Client: Which surface of the target does the binder cover? The target is a phage tail assembly protein from Lachnoanaerobaculum, possibly one domain of it, and the binder is a 72-residue minibinder.

Target sequence: MIGEKMSKELEKDIEVVEKNDTAVIVFDEPYKWEGKEYTSVDISNMKNLKGIDLIESLDNGNGLSTSVNGEYNIKTIMSLVSRATGIPVEFFEYLPIKEVIKIKYKAIRFL

Starting binder sequence: QSIEEQYDMIYYRLLRLVERAAREGRLTIKVVREFHDRIAKGLTPRERKILKDVVEIALDEFGLDKEEYENQ

Backbone model:
Amino acid sequence: MIGEKMSKELEKDIEVVEKNDTAVIVFDEPYKWEGKEYTSVDISNMKNLKGIDLIESLDNGNGLSTSVNGEYNIKTIMSLVSRATGIPVEFFEYLPIKEVIKIKYKAIRFL
Amino acid sequence: QSIEEQYDMIYYRLLRLVERAAREGRLTIKVVREFHDRIAKGLTPRERKILKDVVEIALDEFGLDKEEYENQ
Repeated sequence: MIGEKMSKELEKDIEVVEKNDTAVIVFDEPYKWEGKEYTSVDISNMKNLKGIDLIESLDNGNGLSTSVNGEYNIKTIMSLVSRATGIPVEFFEYLPIKEVIKIKYKAIRFL
Repeated sequence: QSIEEQYDMIYYRLLRLVERAAREGRLTIKVVREFHDRIAKGLTPRERKILKDVVEIALDEFGLDKEEYENQ
């Protein structure tokens, strides 16, 4: 198996080069929250969070001022996301675990 | 060990491999499958379920087609 066919398959194998930089988390399935359906959440406004948002979010994350994981524990991260999006923290508390983890990993990029 | 800690441990183990492959210009669906299989060998069934989730997260982060991955 030589020539053009192998080159095309190799080209397919290496064509993906760029990290996905969108700040939109697309849910695997529509999420029902308070009578509405959501398919995604956009966290791009996290770029505009300020120090006070972090300070107050750390106070909410298990009540510790200095946890082992600090600003990266999931309660702190969801508090920051809630502040950035204007979406109540309860929205994130009822999401499937996988969706919350997806949000956490994108949110960390802004910190 | 909390579920969050299990996700982080498995995710960052995968991410280290994926990010290096991306920097070296060799990140493909096939390479991600190889990382997936390598990591899975030492995992419990529950951890393998977590690994499946984090592989899907990494595919999305790097613009790789999840449907193409699942069809291999």

Consultant: It mainly covers a helical stretch near the target's C-terminus, where positively charged K98, K102, K104 and R109 mingle with I97, I101 and Y105. Binder helices 1 and 3 lie against it. The structures and shifts in binding are computed rather than measured, each outcome reflecting how a model rates that variant's interface. Changes are made to the working design, meaning the best so far, and carry forward only if they improve it.

Client: What does K30Q+L64A do?

Consultant: It comes out far behind in the prediction. Neither binder position, 30 in helix 2 or 64 in a loop, steadily touches the target before or after. Binder I57 loses its contact with target Y105, but how these changes cause that is unclear.

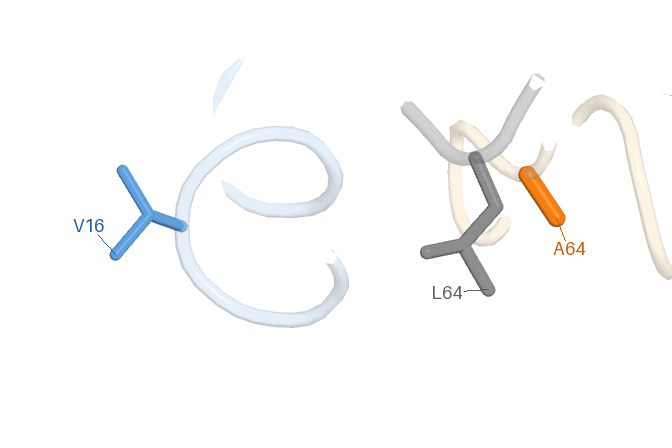
L64A near target V16, with the old side chain in gray, the new one in orange and the target in blue. The close-ups each come from a single predicted structure, whose polar contacts are dashed; only those that persist from model to model count as bonds in the text.

Client: How about I3L+D60E?

Consultant: This design is predicted to bind more weakly. In binder helix 1, L3 rests against target I97, where I3 had no steady contact. In helix 3, D60 only grazed target N20 and K106, while the longer E60 makes a backbone hydrogen bond with N20 and a salt bridge to K102. Binder I57 also gains target I101, and binder L64 gains target V17. These added contacts leave the decline unexplained.

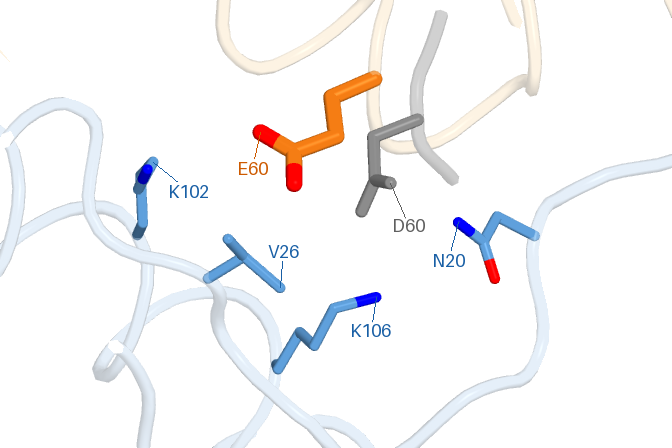
D60E with target N20, V26, K102 and K106.

Client: And Y12F+K66V?

Consultant: The modelled interface deteriorates. Binder Y12, in helix 1, only brushed target Y105 and I108; F12, lacking the hydroxyl, settles against Y105. Position 66 in binder helix 4 has no steady contact either way, so the cause is not evident.

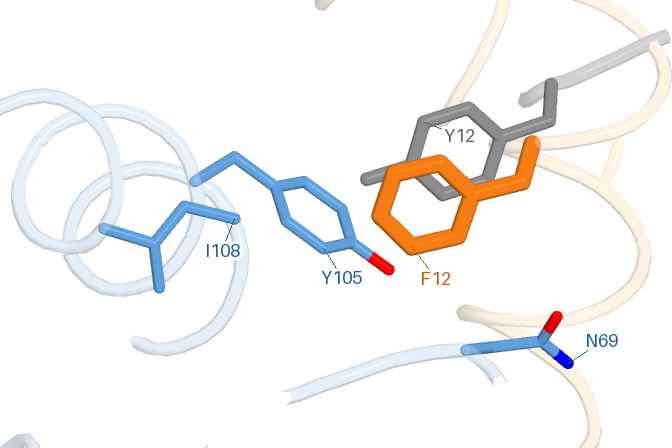
Y12F beside target N69, Y105 and I108.

Client: What happens with Y7K+E61D?

Consultant: It is computed to be highly unfavorable. Binder Y7, in helix 1, lay against target I97 and I101 and made a backbone hydrogen bond with Y105, while E61, in helix 3, paired with target R109. The variant has no reliable placement. Lysine may suit that greasy patch poorly, and the shorter aspartate may fall short of the arginine, but the two effects cannot be separated.

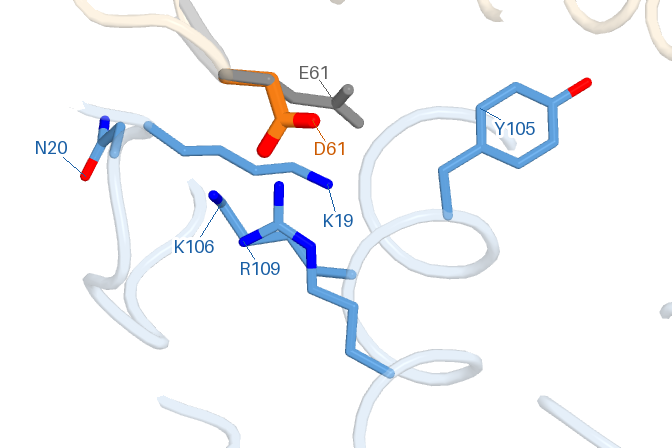
E61D with target N20, K106, R109 and their neighbors.

Client: What about E56Q+K66F?

Consultant: It comes out behind in the prediction. Binder E56, in helix 3, formed a salt bridge with target K98 while sitting near like-charged target D28. Neutral Q56 removes that repulsion but keeps only a hydrogen bond to K98, possibly a poor trade. Binder F66, like K66, has no steady contact, though it could share the blame.

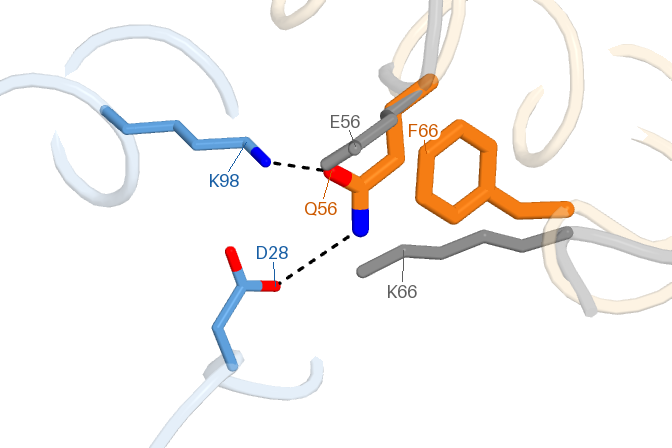
E56Q+K66F with target D28 and K98.

Client: How does E4M+D53N+I57T+F62Y fare?

Consultant: Much weaker binding is predicted, so the starting sequence remains the working design. Binder E4, in helix 1, leaned on target I74, hydrogen-bonded to its backbone and paired with K104. In binder helix 3, D53 paired with target K98, I57 lay against target K102 and Y105, and F62 had no steady contact. The new arrangement is too uncertain to read, but removing two acids that face lysines and making position 57 polar could each hurt.

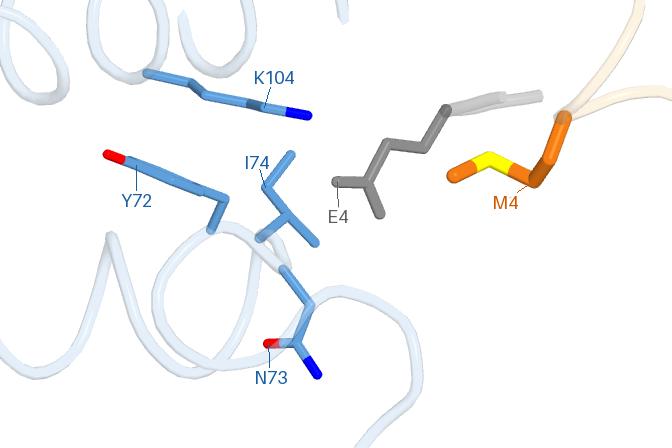
E4M among target Y72, N73, I74 and K104.

Client: What comes of L17E+R38E?

Consultant: The modelled interface improves, and this becomes the working design. Binder positions 17 and 38, in helices 1 and 2, have no steady target contact before or after. A more negative binder may suit this lysine-rich surface, although that is only an inference.

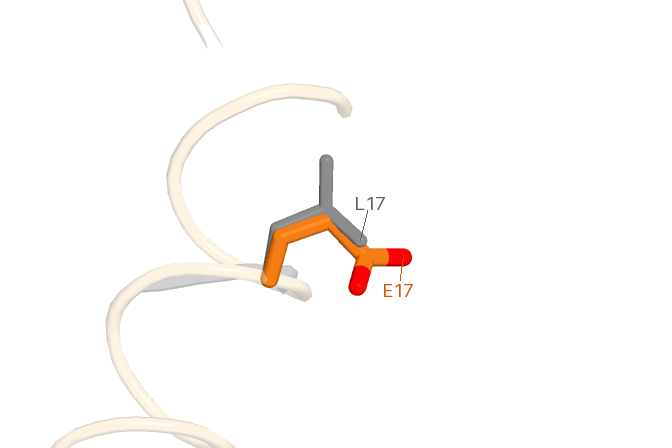
L17E, with no target residue near enough to be drawn.

Client: And D8S+Y11L+E56D+I57V?

Consultant: That design falls far behind in the prediction and has no dependable pose. In binder helix 1, D8 hydrogen-bonded to target S67 and Y105 and paired with K104, while Y11 rested on target Y105. Serine gives up the charge and leucine the ring. In helix 3, E56D and I57V shorten side chains that reached target K98, K102 and Y105. Any of these could matter.

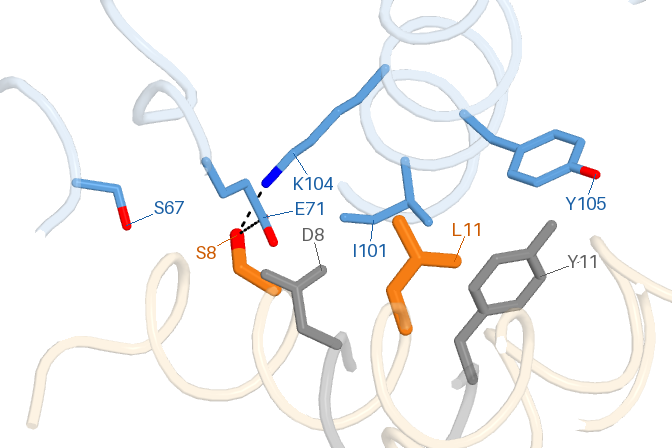
D8S+Y11L with target S67, E71, I101, K104 and Y105.

Client: What does I3L+D60E do in this working design?

Consultant: Again it is computed to be unfavorable. Binder I3 now rests against target I97, which L3 only skims. Binder E60 replaces the faint contacts of D60 with a backbone hydrogen bond to target N20. Meanwhile binder D53 loses its salt bridge to target K98, and binder I57 leaves target Y105, losses that may outweigh the gain.

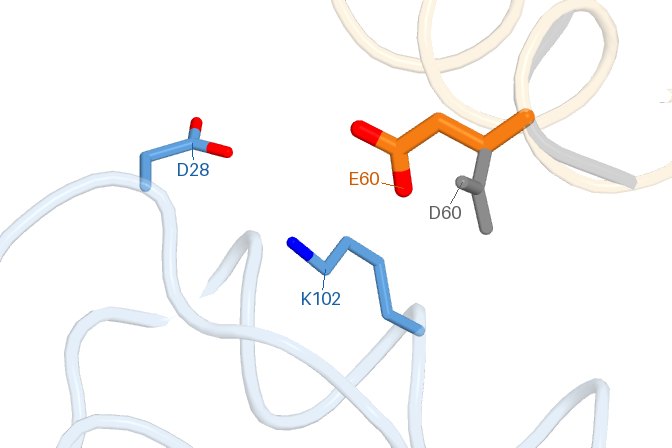
D60E with target D28 and K102.

Client: What about D8Y+Y11L+D53Q+F62Q?

Consultant: The modelled interface deteriorates sharply, leaving the binder's placement uncertain. The changes remove the acids that paired with target K104 and K98, along with the binder Y11 ring that met target Y105. Binder F62 had only grazed target N20. Lost charge pairing and a bulky tyrosine at position 8 are plausible causes, neither of them isolated.

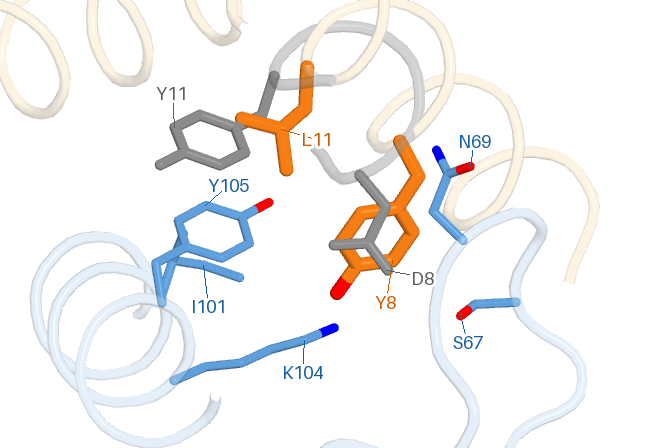
D8Y+Y11L with target S67, N69, I101, K104 and Y105.

Client: How does D60E+D65S compare?

Consultant: It is about level in the prediction, so it is not kept. Binder E60 brushes target K102 instead of N20 and K106, and loop position 65 has no steady contact either way. Binder D8 loses its backbone hydrogen bond with target Y105, and binder D53 its salt bridge to target K98, suggesting that neither bond is indispensable.

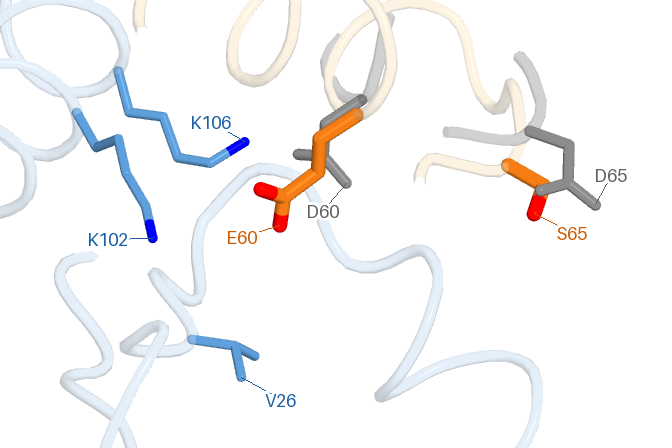
D60E+D65S with target V26, K102 and K106.

Client: And Y12F+F62I?

Consultant: Binding is predicted to be weaker. Binder Y12 lay against target N69, whereas F12 merely skims I108, and binder I62 loses the light touch F62 had on target N20. The binder shifts, and its D8 no longer hydrogen-bonds to target S67. Both designs containing Y12F decline, hinting that the hydroxyl helps, though each includes another change.

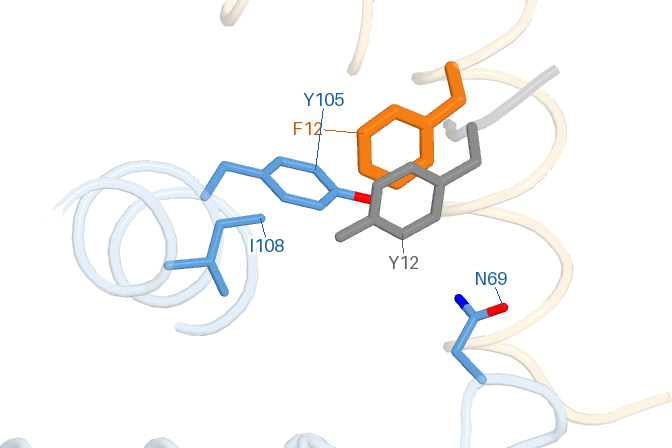
Y12F with target N69, Y105 and I108.

Client: What happens with A58L+D60E?

Consultant: It comes out ahead in the prediction, and both changes join the working design. Position 58 in binder helix 3 has no steady contact as either residue, and E60 again just brushes target K102. The binder repositions: its E4 gains target N73, and its D8 exchanges target S67 for contact with V68 and a hydrogen bond to N69. Binder D53 loses its salt bridge, and binder I57 leaves target Y105. Since D60E brought no gain with other partners, L58 may be helping, perhaps by adjusting how the helices fit together.

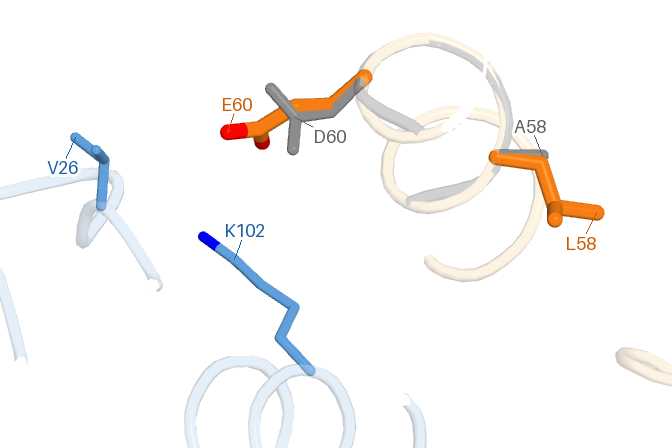
A58L+D60E with target V26 and K102.

Client: What does I3L+R46L give?

Consultant: Predicted binding is essentially unchanged, and the working design stays. Binder L3 sits against target I97 as I3 did, while position 46 in binder helix 3 has no steady contact before or after. Binder I57 gains target I101 without evident benefit.

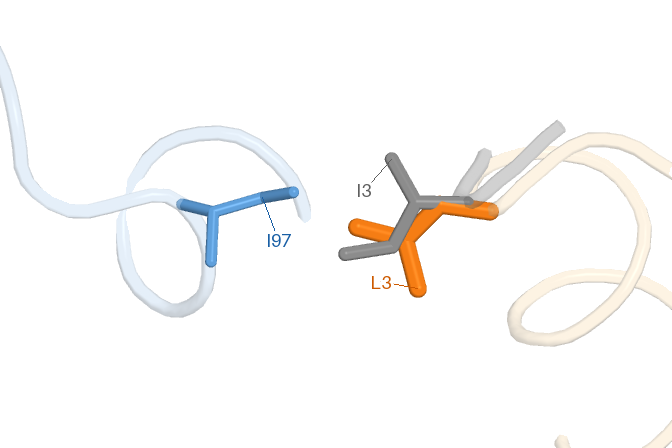
I3L beside target I97.

Client: How about E5Q+R23Y?

Consultant: This pair is computed to be unfavorable. Both lie in binder helix 1, where E5 rested on target T66 and Q5 does not; position 23 has no steady contact either way. The binder moves, its D8 losing target V68 and N69 and its Y12 losing V68, although its F62 gains target K19. Less contact with the target loop around V68 may explain the decline.

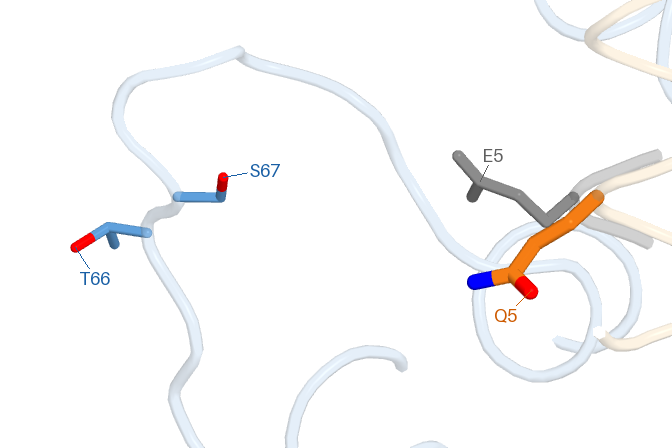
E5Q near target T66 and S67.

Client: And I29T+K41R+K66L+E68N?

Consultant: It is predicted to bind more tightly and becomes the working design. Binder positions 29 and 41, in helix 2, and 68, in helix 4, have no steady contact before or after. Binder K66 had acquired a salt bridge to target D28, which L66 gives up. The pose changes, and binder E60 gains a backbone hydrogen bond with target N20 and a salt bridge to K106. That may account for the improvement, but no single change can be credited.

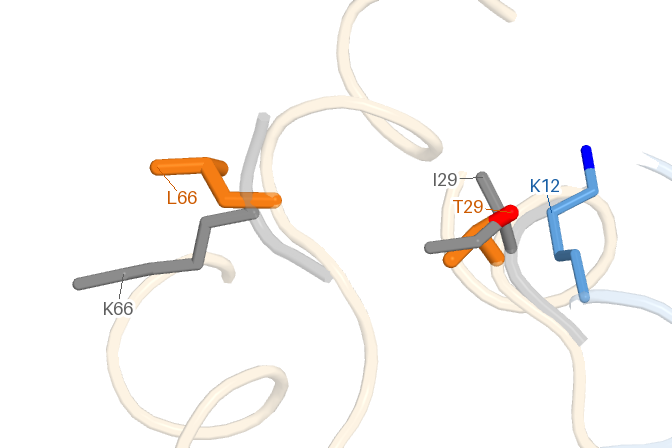
I29T+K66L with target K12.

Client: What about E4I+E60Y+G63K+L64V?

Consultant: It lands far behind in the prediction, without a trustworthy pose, and is discarded. Binder E4 touched target T66, N73 and I74 and paired with K104, while binder E60 bonded to target N20 and K106. Neither isoleucine nor tyrosine can keep those salt bridges. Binder loop residues G63 and L64 only grazed the target, though replacing a flexible glycine could also strain the loop.

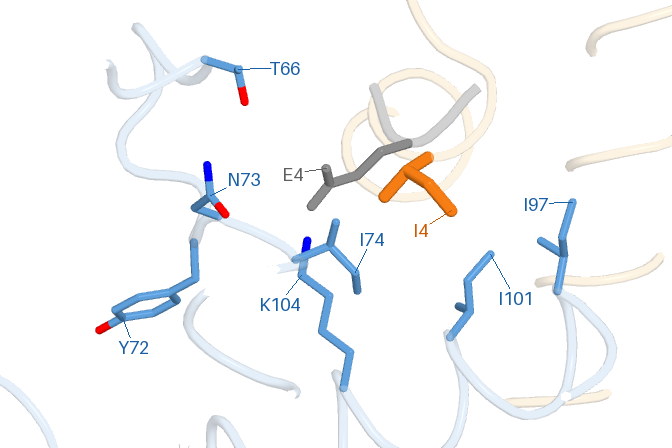
E4I with target T66, N73, I74, K104 and their neighbors.

Client: Which design is best overall?

Consultant: The one carrying L17E+I29T+R38E+K41R+A58L+D60E+K66L+E68N. It comes out far ahead of the start in the prediction, with a confidently modelled interface.

Final binder sequence: QSIEEQYDMIYYRLLREVERAAREGRLTTKVVREFHDEIARGLTPRERKILKDVVEILLEEFGLDLENYENQ

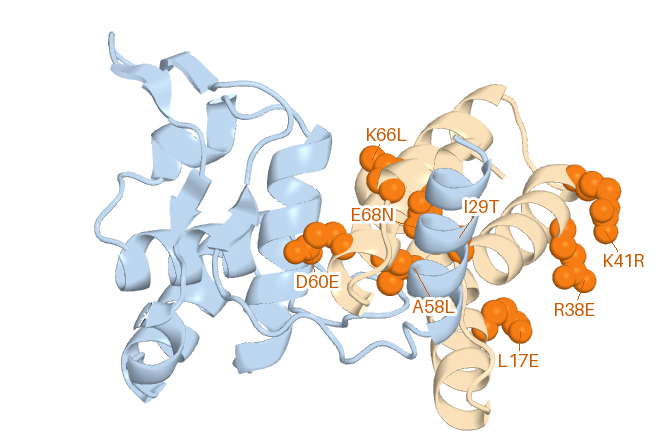
The whole final complex, with the target pale blue, the binder pale orange and side chains that differ from the start as orange spheres.

Client: So what does this target want from a binder?

Consultant: The predictions favor acidic side chains around a small hydrophobic center. On binder helix 1, that means acids at 4 and 8 for target K104, an aliphatic residue at 3 for target I97, and tyrosines at 7 and 11 for target I101 and Y105. Binder E5, D8 and Y12 also engage the target loop from T66 to N69. On helix 3, they favor glutamates at 56, 60 and 61 for target K98, K106 and R109 respectively, with binder D53, I57 and F62 lying against target K98, K102 and K19.

They argue against stripping those acids or rings, although the evidence comes from combined changes. Extra contacts alone do not ensure a predicted gain. Every improvement keeps the original main interface residues and includes changes away from the contact surface, so those outlying positions deserve attention too.